The starting design is a 64-residue minibinder of three helices, the first two of which lie against a largely helical patch on its target, a Vps16 C-terminal domain-containing protein from Neoptera.

Target sequence: MNQMCIQYLACVSRYWWLRILSLAALSEWSELDKFSKTKKSPIGYEPFVDVCLKYDKRSEAQKYLTRVKDDLKVKYYLKLGMLEEANNVATEHRDVQALLFVQSRCGTAEKTLSDRIDATIAQLTAKK

Starting binder sequence: NEEVSEKMRKRYLRRLLKGLEKLEREGKSQEEVLDLIEKIMETKDKEEFMKLAKKAIEIIKAEQ

Backbone model:
């Protein structure tokens, strides 16, 4: 890829990044949602979740979670306190490290989930 | 000294975002405007803010 093409792609990415930051700073949450749907974001959807969380807009953040990169979904579900959804994704990926990470966020109120994670990990490691 | 008010920051940011969108739509150079808007979002000092905002507006006007 020549240097002109690389710089053009970087400019488009910076435009998306700055427009996302700007709309969030302006509290234009409806416009942010519309912008996310005009075409596929060249920088993914993690920045959309990030700005929503920065301004404590958890209900707006949830709009973007299904479009976050699959390998980042556990992280973002945990940022939103969605432990069951994080567990479901980690289990589908058969990712013991992610399961341990979800379990680390379980308190005494989430003992049932923590026990299920123990059972899932035992099942995954026993198949070796 | 004086700090930029939130109302003032929002007013200028809206104008600059419109200009940036037009530059993007027309395929014109936006790199310096992007740099300036990024600084504008973080700047608290009113004098520095106005310096940055005026410069960004001038660049947007020059590209039109």
């Amino acid at each position: 890829m020549n240097q002109m093409c690389i710089q053009y792609l970087a400019c488009v990415s910076r435009y998306w990044w700055l427009r996302i930051l700007s709309l969030a700073a302006l509290s234009e949450w409806s416009e942010l949602d519309k912008f996310s749907k005009t075409k596929k974001s060249p920088i993914g959807y993690e920045p959309f979740v990030d700005v929503c969380l920065k301004y404590d807009k958890r209900s707006e953040a949830q709009k973007y979670l299904t479009r976050v990169k699959d390998d980042l979904k556990v992280k973002y579900y945990l940022k939103l306190g969605m432990l069951e959804e994080a567990n479901n994704v980690a289990t589908e990926h058969r990712d013991v490290q992610a399961l341990l990470f979800v379990q680390s966020r379980c308190g005494t109120a989430e003992k049932t989930l923590s026990d299920r994670i123990d059972a899932t990990i035992a099942q995954l490691t026993a198949k070796k | 000294n004086e700090e930029v008010s939130e109302k003032m920051r929002k007013r200028y940011l809206r104008r600059l975002l419109k200009g940036l969108e037009k530059l993007e739509r027309e395929g014109k150079s936006q790199e310096e405007v992007l740099d300036l808007i990024e600084k504008i979002m973080e700047t608290k000092d009113k004098e520095e803010f106005m310096k940055l905002a005026k410069k960004a507006i001038e660049i947007i006007k020059a590209e039109q």

All structures and outcomes described here are predictions from models, and none has been tested by experiment.

From the binder's first helix, Lys10, Leu13 and Arg14 gather around the target's Leu26, and Leu13 also reaches its Ser22. Binder Leu17 lies across the target's Arg19, Ser22 and Leu23, while Leu20 and Glu24 rest on the target's Tyr15. Salt bridges join binder Arg14 to target Glu28 and binder Glu21 to target Arg19. From the second helix, Leu34 and Glu38 cover the target's Leu18, Met41 meets its Leu21, and Asp35 and Glu38 pair with its Arg14, against which Leu34 also leans. Each mutant carries replacements in the binder and is compared with the incumbent, the best design up to that point.

E21D is evaluated for its effect on binding to the target, and the prediction is favorable. The glutamate forms a salt bridge with the target's Arg19. Aspartate, one methylene shorter, keeps that bridge, packs against the arginine and adds a hydrogen bond to the target's Tyr15. The shorter side chain appears to hold its carboxylate where it can serve both partners. This mutant becomes the incumbent.

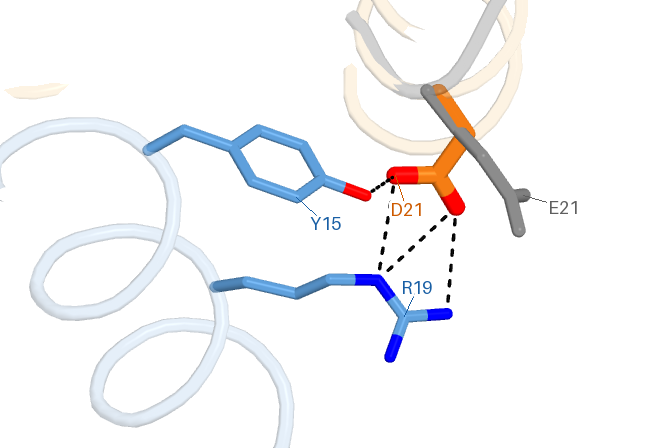
E21D beside the target's Tyr15 and Arg19, with the old side chain in gray, the new one in orange and target residues in blue. Dashes in these pictures mark polar contacts in a single prediction; the discussion ignores those that don't recur across predictions.

For the binder carrying E31I, predicted association with the target is disfavored relative to the incumbent. Position 31, in the second helix, only grazes the target's Arg14 as either glutamate or isoleucine, so the contacts do not explain the loss. A hydrophobic side chain with little to bury itself against may simply suit this edge poorly.

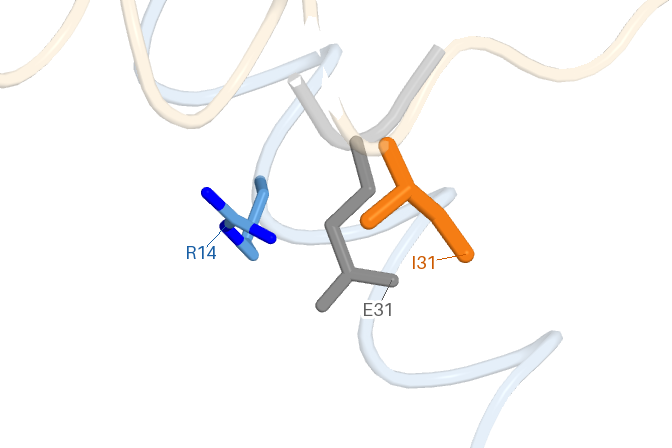
E31I with the target's Arg14.

In silico, E31K should not appreciably alter affinity for the target. The lysine brushes the target's Cys11 as well as its Arg14, but engages neither firmly. Since the charge can be reversed without evident cost, Glu31 probably contributes little through attraction to the arginine. The incumbent retains its glutamate.

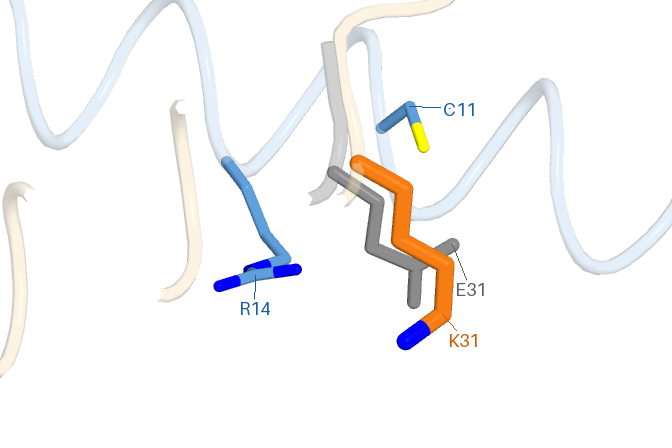
E31K with the target's Cys11 and Arg14.

For R14K/D21G, the computed effect on binding is strongly unfavorable. Binder Arg14 packs on the target's Leu26 and pairs with its Glu28, whereas lysine loses the bridge and hardly reaches the leucine. Glycine at 21 gives up both the hydrogen bond to Tyr15 and the bridge to Arg19, and its flexibility may also weaken the helix. Between these positions, binder Leu17 loses its hold on the target's Arg19 and Leu23. The first helix seems to loosen broadly, though the cost cannot be divided between the replacements.

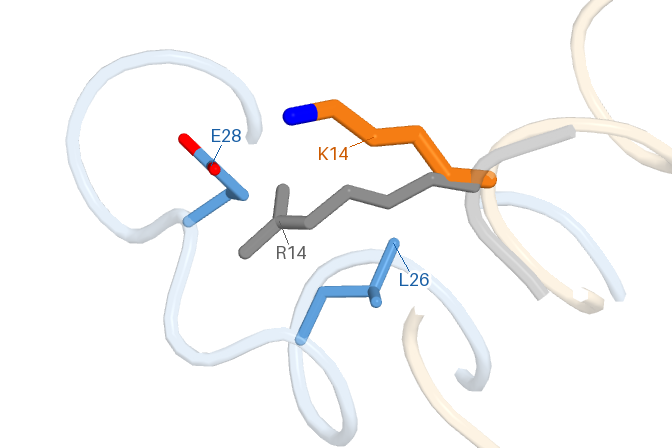
The R14K replacement with the target's Leu26 and Glu28.

With E24P/I37V, modelled association is heavily disfavored relative to the incumbent. Proline abandons the packing of Glu24 on the target's Tyr15. In the second helix, Ile37 lightly touches the target's Leu18 and Ser22, and the smaller valine keeps only the faint contact with the serine. Binder Arg25 and Glu26 now meet the target's Tyr15 and Tyr8, respectively, while Asp21 stops packing on Arg19. This suggests an unprofitable rearrangement around the end of the first helix, although either replacement could contribute to the loss.

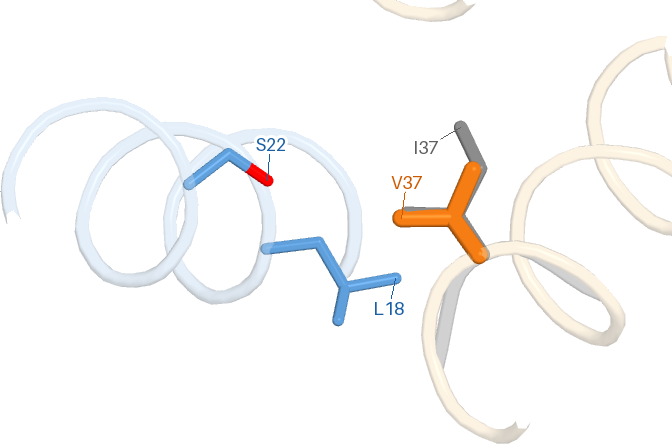
The I37V replacement with the target's Leu18 and Ser22.

In silico, R14I/E31D should lower affinity sharply. The mutant cannot be placed on the target with confidence, so its contacts cannot be read. Isoleucine has neither the reach nor the charge with which binder Arg14 engages the target's Leu26 and Glu28, whereas aspartate preserves the charge of a peripheral residue. Position 14 is therefore the likelier cause, but it has not been changed alone.

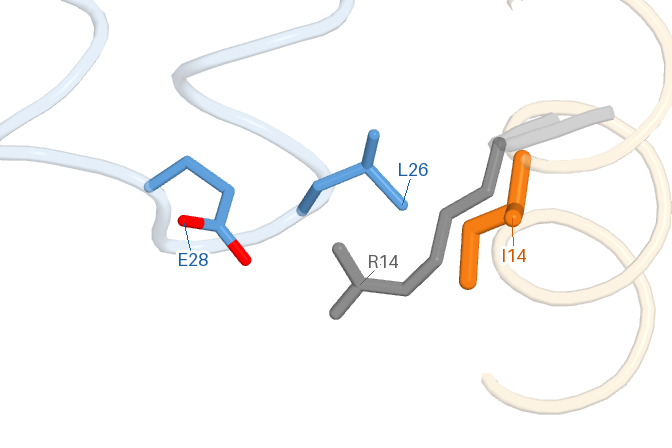
The R14I replacement with the target's Leu26 and Glu28.

When L17N/E31P is evaluated, the predicted effect on binding is unfavorable. Asparagine trades the broad packing of Leu17 on the target's Arg19, Ser22 and Leu23 for a hydrogen bond to Ser22, while proline at 31 comes to rest on the target's Cys11. A polar bond is plausibly poor compensation for nonpolar packing at the center of the interface, though the proline may carry a cost of its own.

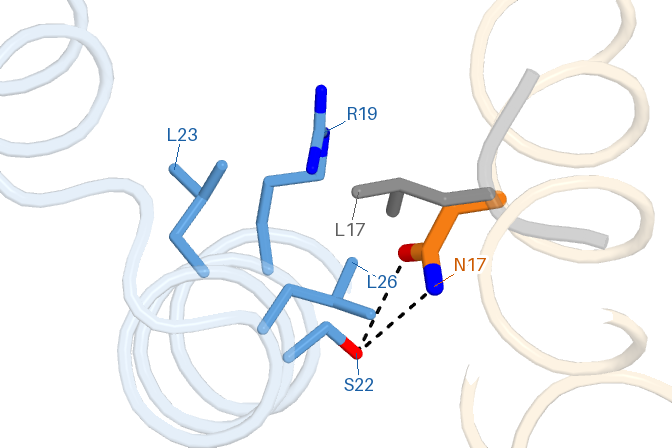
The L17N replacement with the target's Arg19, Ser22, Leu23 and Leu26.

For the binder carrying D21E/E38D, association is predicted to be far less favorable than for the incumbent. Restoring glutamate at 21 keeps the bridge to the target's Arg19 but forfeits the packing there and the hydrogen bond to Tyr15, undoing the earlier gain. At 38, aspartate still pairs with the target's Arg14 but loses the packing that glutamate makes on its Trp17 and Leu18. Both charge pairs survive, which suggests that side-chain length matters in addition to charge. The separate cost of E38D remains unknown.

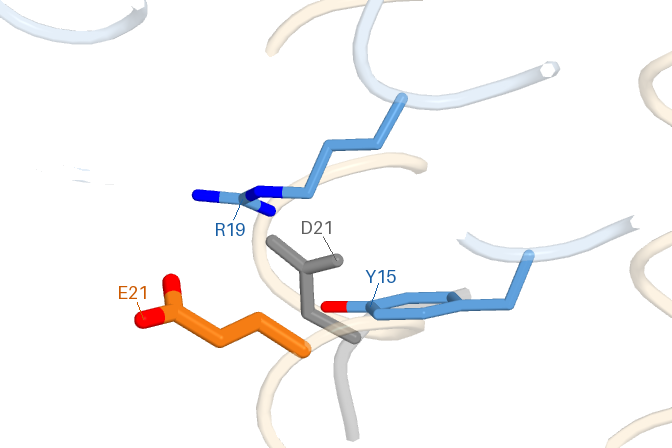
The D21E replacement with the target's Tyr15 and Arg19.

In silico, E24P by itself should lower affinity for the target. The contact with the target's Tyr15 again disappears, and binder Leu17 and Asp21 both cease to pack on its Arg19. Proline cannot donate a backbone hydrogen bond, so a distortion of the helix could account for these more distant losses. The decline is smaller than with E24P/I37V, implying that the valine adds to the damage in that mutant.

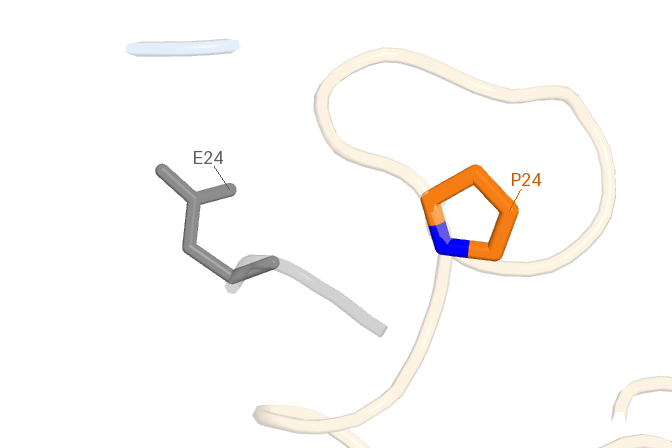
E24P with the old binder laid onto the new pose, where no target residue is close enough to be drawn.

L17Y is assessed next, and its predicted effect on binding is strongly unfavorable. Tyrosine keeps the packing on the target's Arg19 and Ser22, exchanges Leu23 for Tyr15, and forms hydrogen bonds to Ser22 and the backbone of Leu18. New contacts appear elsewhere, from binder Arg9 to target Leu26 and, as salt bridges, from binder Lys10 and Glu24 to target Glu28 and Lys39. However, binder Leu13, Arg14 and Asp21 lose their packing on Ser22, Leu26 and Arg19, respectively. The large ring probably displaces the helix from its seat, and as with asparagine, added hydrogen bonds do not appear to make up for the fit of leucine.

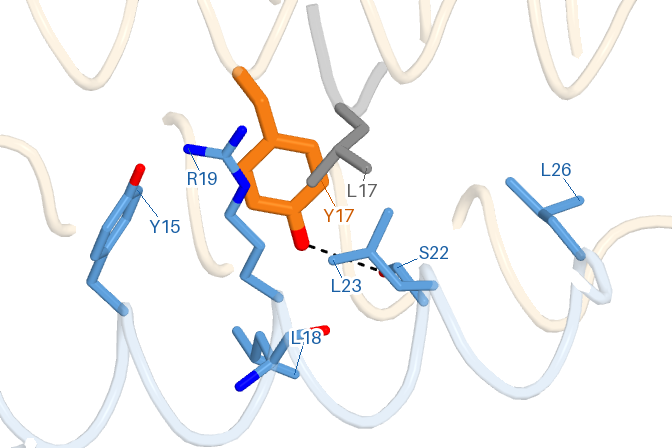
L17Y with the target's Tyr15, Leu18, Arg19, Ser22, Leu23 and Leu26.

For the binder carrying E24F/Q30I, predicted association is favored over the incumbent. Phenylalanine keeps the contact with the target's Tyr15 and extends it to Val12. In the loop between the first two binder helices, Gln30 only skims the target's Cys11 and Tyr15, whereas isoleucine packs on both. Together they cover a largely nonpolar patch previously faced by polar side chains, which probably explains the gain, although neither can be credited separately. This mutant becomes the incumbent and carries Asp21 forward as well.

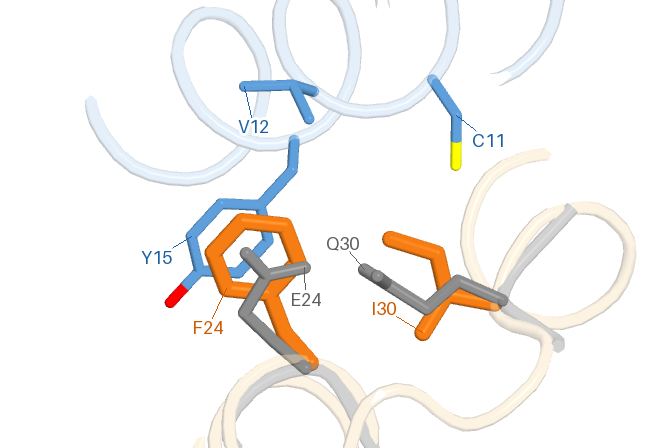
E24F/Q30I with the target's Cys11, Val12 and Tyr15.

In silico, L13F/F24A should lower affinity substantially. Leu13 packs on the target's Ser22 and Leu26, but phenylalanine finds no stable contact there, perhaps because its rigid ring does not fit. Alanine at 24 still touches the target's Tyr15 but falls short of Val12. Packing is thus lost at both ends of the first helix's binding face, and either loss could dominate.

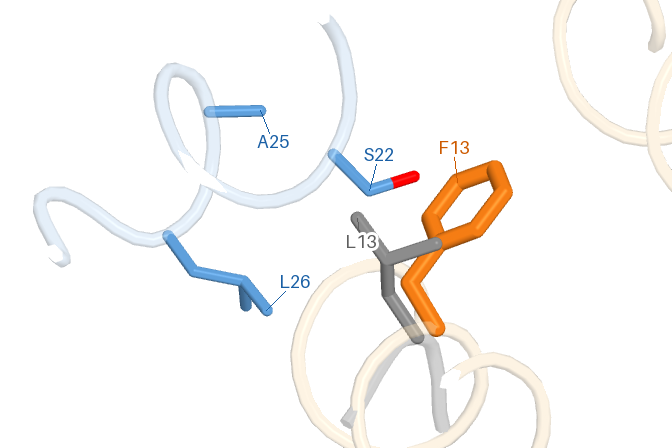
The L13F replacement with the target's Ser22, Ala25 and Leu26.

For L52T, the computed effect on binding is neutral. The position lies in the third helix, where neither leucine nor threonine makes lasting contact with the target. The incumbent is unchanged.

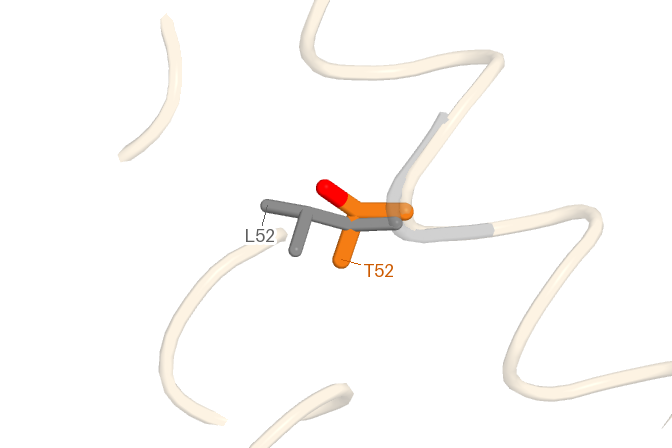
L52T, with no target residue close enough to be drawn.

With L34I, modelled association is on par with the incumbent. Isoleucine preserves the packing on the target's Arg14 and Leu18 and also reaches its Tyr15. The added contact brings no evident gain, suggesting that either aliphatic isomer fills this site adequately, and leucine is retained.

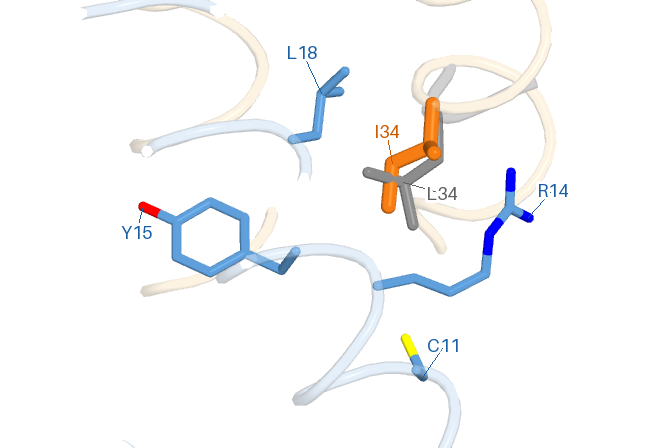
L34I with the target's Cys11, Arg14, Tyr15 and Leu18.

In silico, I40V should leave affinity essentially unaltered. Although it belongs to the second helix, this residue has no persistent contact with the target before or after the loss of a methyl group. The replacement is not adopted.

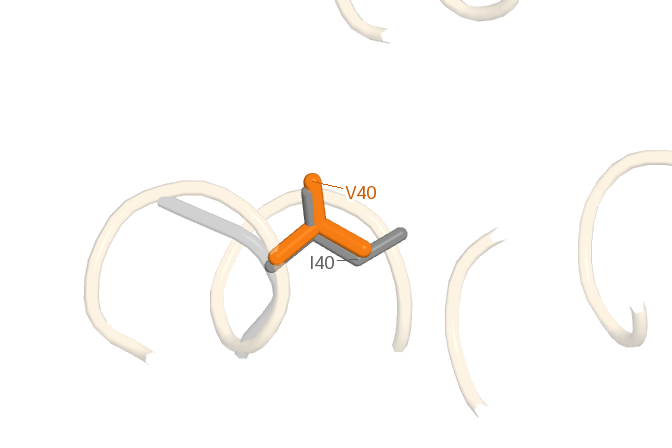
I40V, with no target residue near enough to be shown.

E63L is evaluated, and the prediction for binding is neutral. Exchanging an acid for a hydrophobic residue near the end of the third helix creates no stable contact with the target, and Glu63 stays.

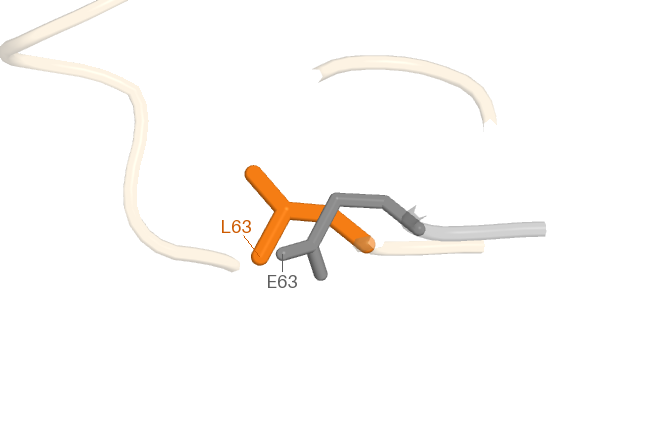
E63L, with no target residue within drawing range.

For the binder carrying K10L, predicted association is level with the incumbent. Lysine packs on the target's Leu26, and leucine does the same while also meeting Ala25. This edge of the interface seems to need only some aliphatic surface, which the stem of lysine already supplies, so the incumbent stands.

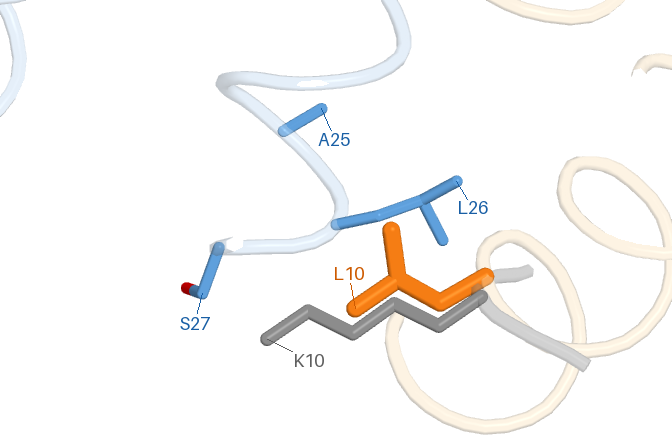
K10L with the target's Ala25, Leu26 and Ser27.

In silico, M8L should make little difference to affinity. Position 8 is in the first helix, but neither methionine nor leucine engages the target consistently. The replacement is set aside.

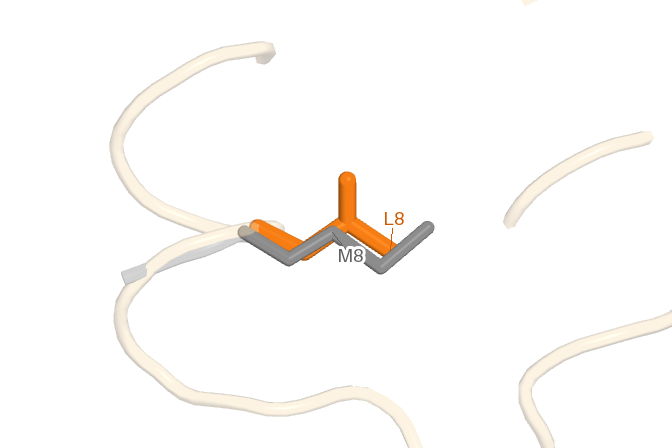
M8L, with no target residue close enough to be drawn.

For M8L/E47K, the predicted effect on binding is neutral. Leucine at 8 again stays clear of the target, as does position 47 in the third helix with either charge. Neither replacement is carried forward.

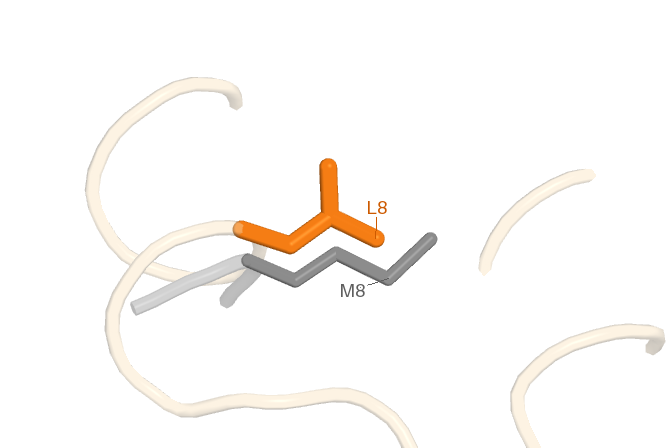
The M8L replacement of M8L/E47K, with no target residue near enough to be shown.

The best design overall is therefore E21D/E24F/Q30I, which is predicted to bind far better than the starting design and has a confidently modelled interface.

Final binder sequence: NEEVSEKMRKRYLRRLLKGLDKLFREGKSIEEVLDLIEKIMETKDKEEFMKLAKKAIEIIKAEQ

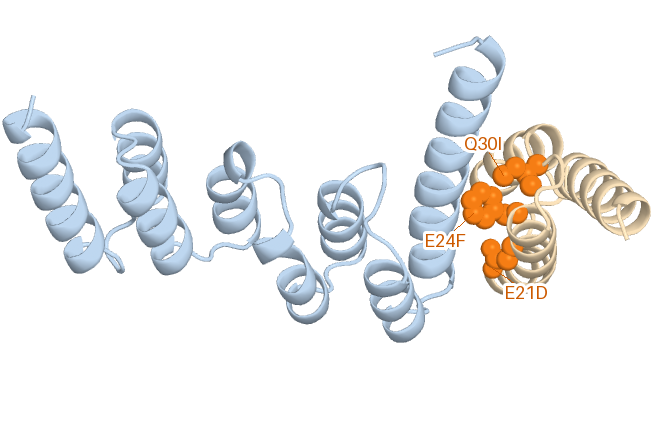
The whole final complex, with the target in pale blue, the binder in pale orange and the side chains that differ from the start as orange spheres.

Against this target, the predictions favor a binder that encloses the target's Tyr15 and keeps close aliphatic packing along the same target helix. At binder position 21 they favor aspartate, which reaches both Tyr15 and Arg19. Beside Leu20, they favor Phe24 and Ile30 as a hydrophobic pair over the target's Cys11, Val12 and Tyr15. Leucine is preferred at 17, over Arg19, Ser22 and Leu23, and probably at 13, over Ser22 and Leu26. Binder Arg14 also appears worth keeping, although it was only replaced in combination and, in the final model, packs on Leu26 without its earlier bridge to Glu28.

On the second helix, the favored design presents leucine at 34 (where isoleucine serves about as well) and isoleucine at 37 to the target's Leu18, Met41 to its Leu21, and Asp35 and Glu38 to its Arg14. Position 10 accepts lysine or leucine, and the replacements examined at 8, 40, 47, 52 and 63, away from the interface, are predicted to matter little. The predictions weigh against proline at 24, tyrosine at 17 and isoleucine at 31. With less certainty, they also discourage asparagine at 17, phenylalanine at 13, glycine at 21 and shorter side chains at 37 and 38, even where a salt bridge survives or a new hydrogen bond forms.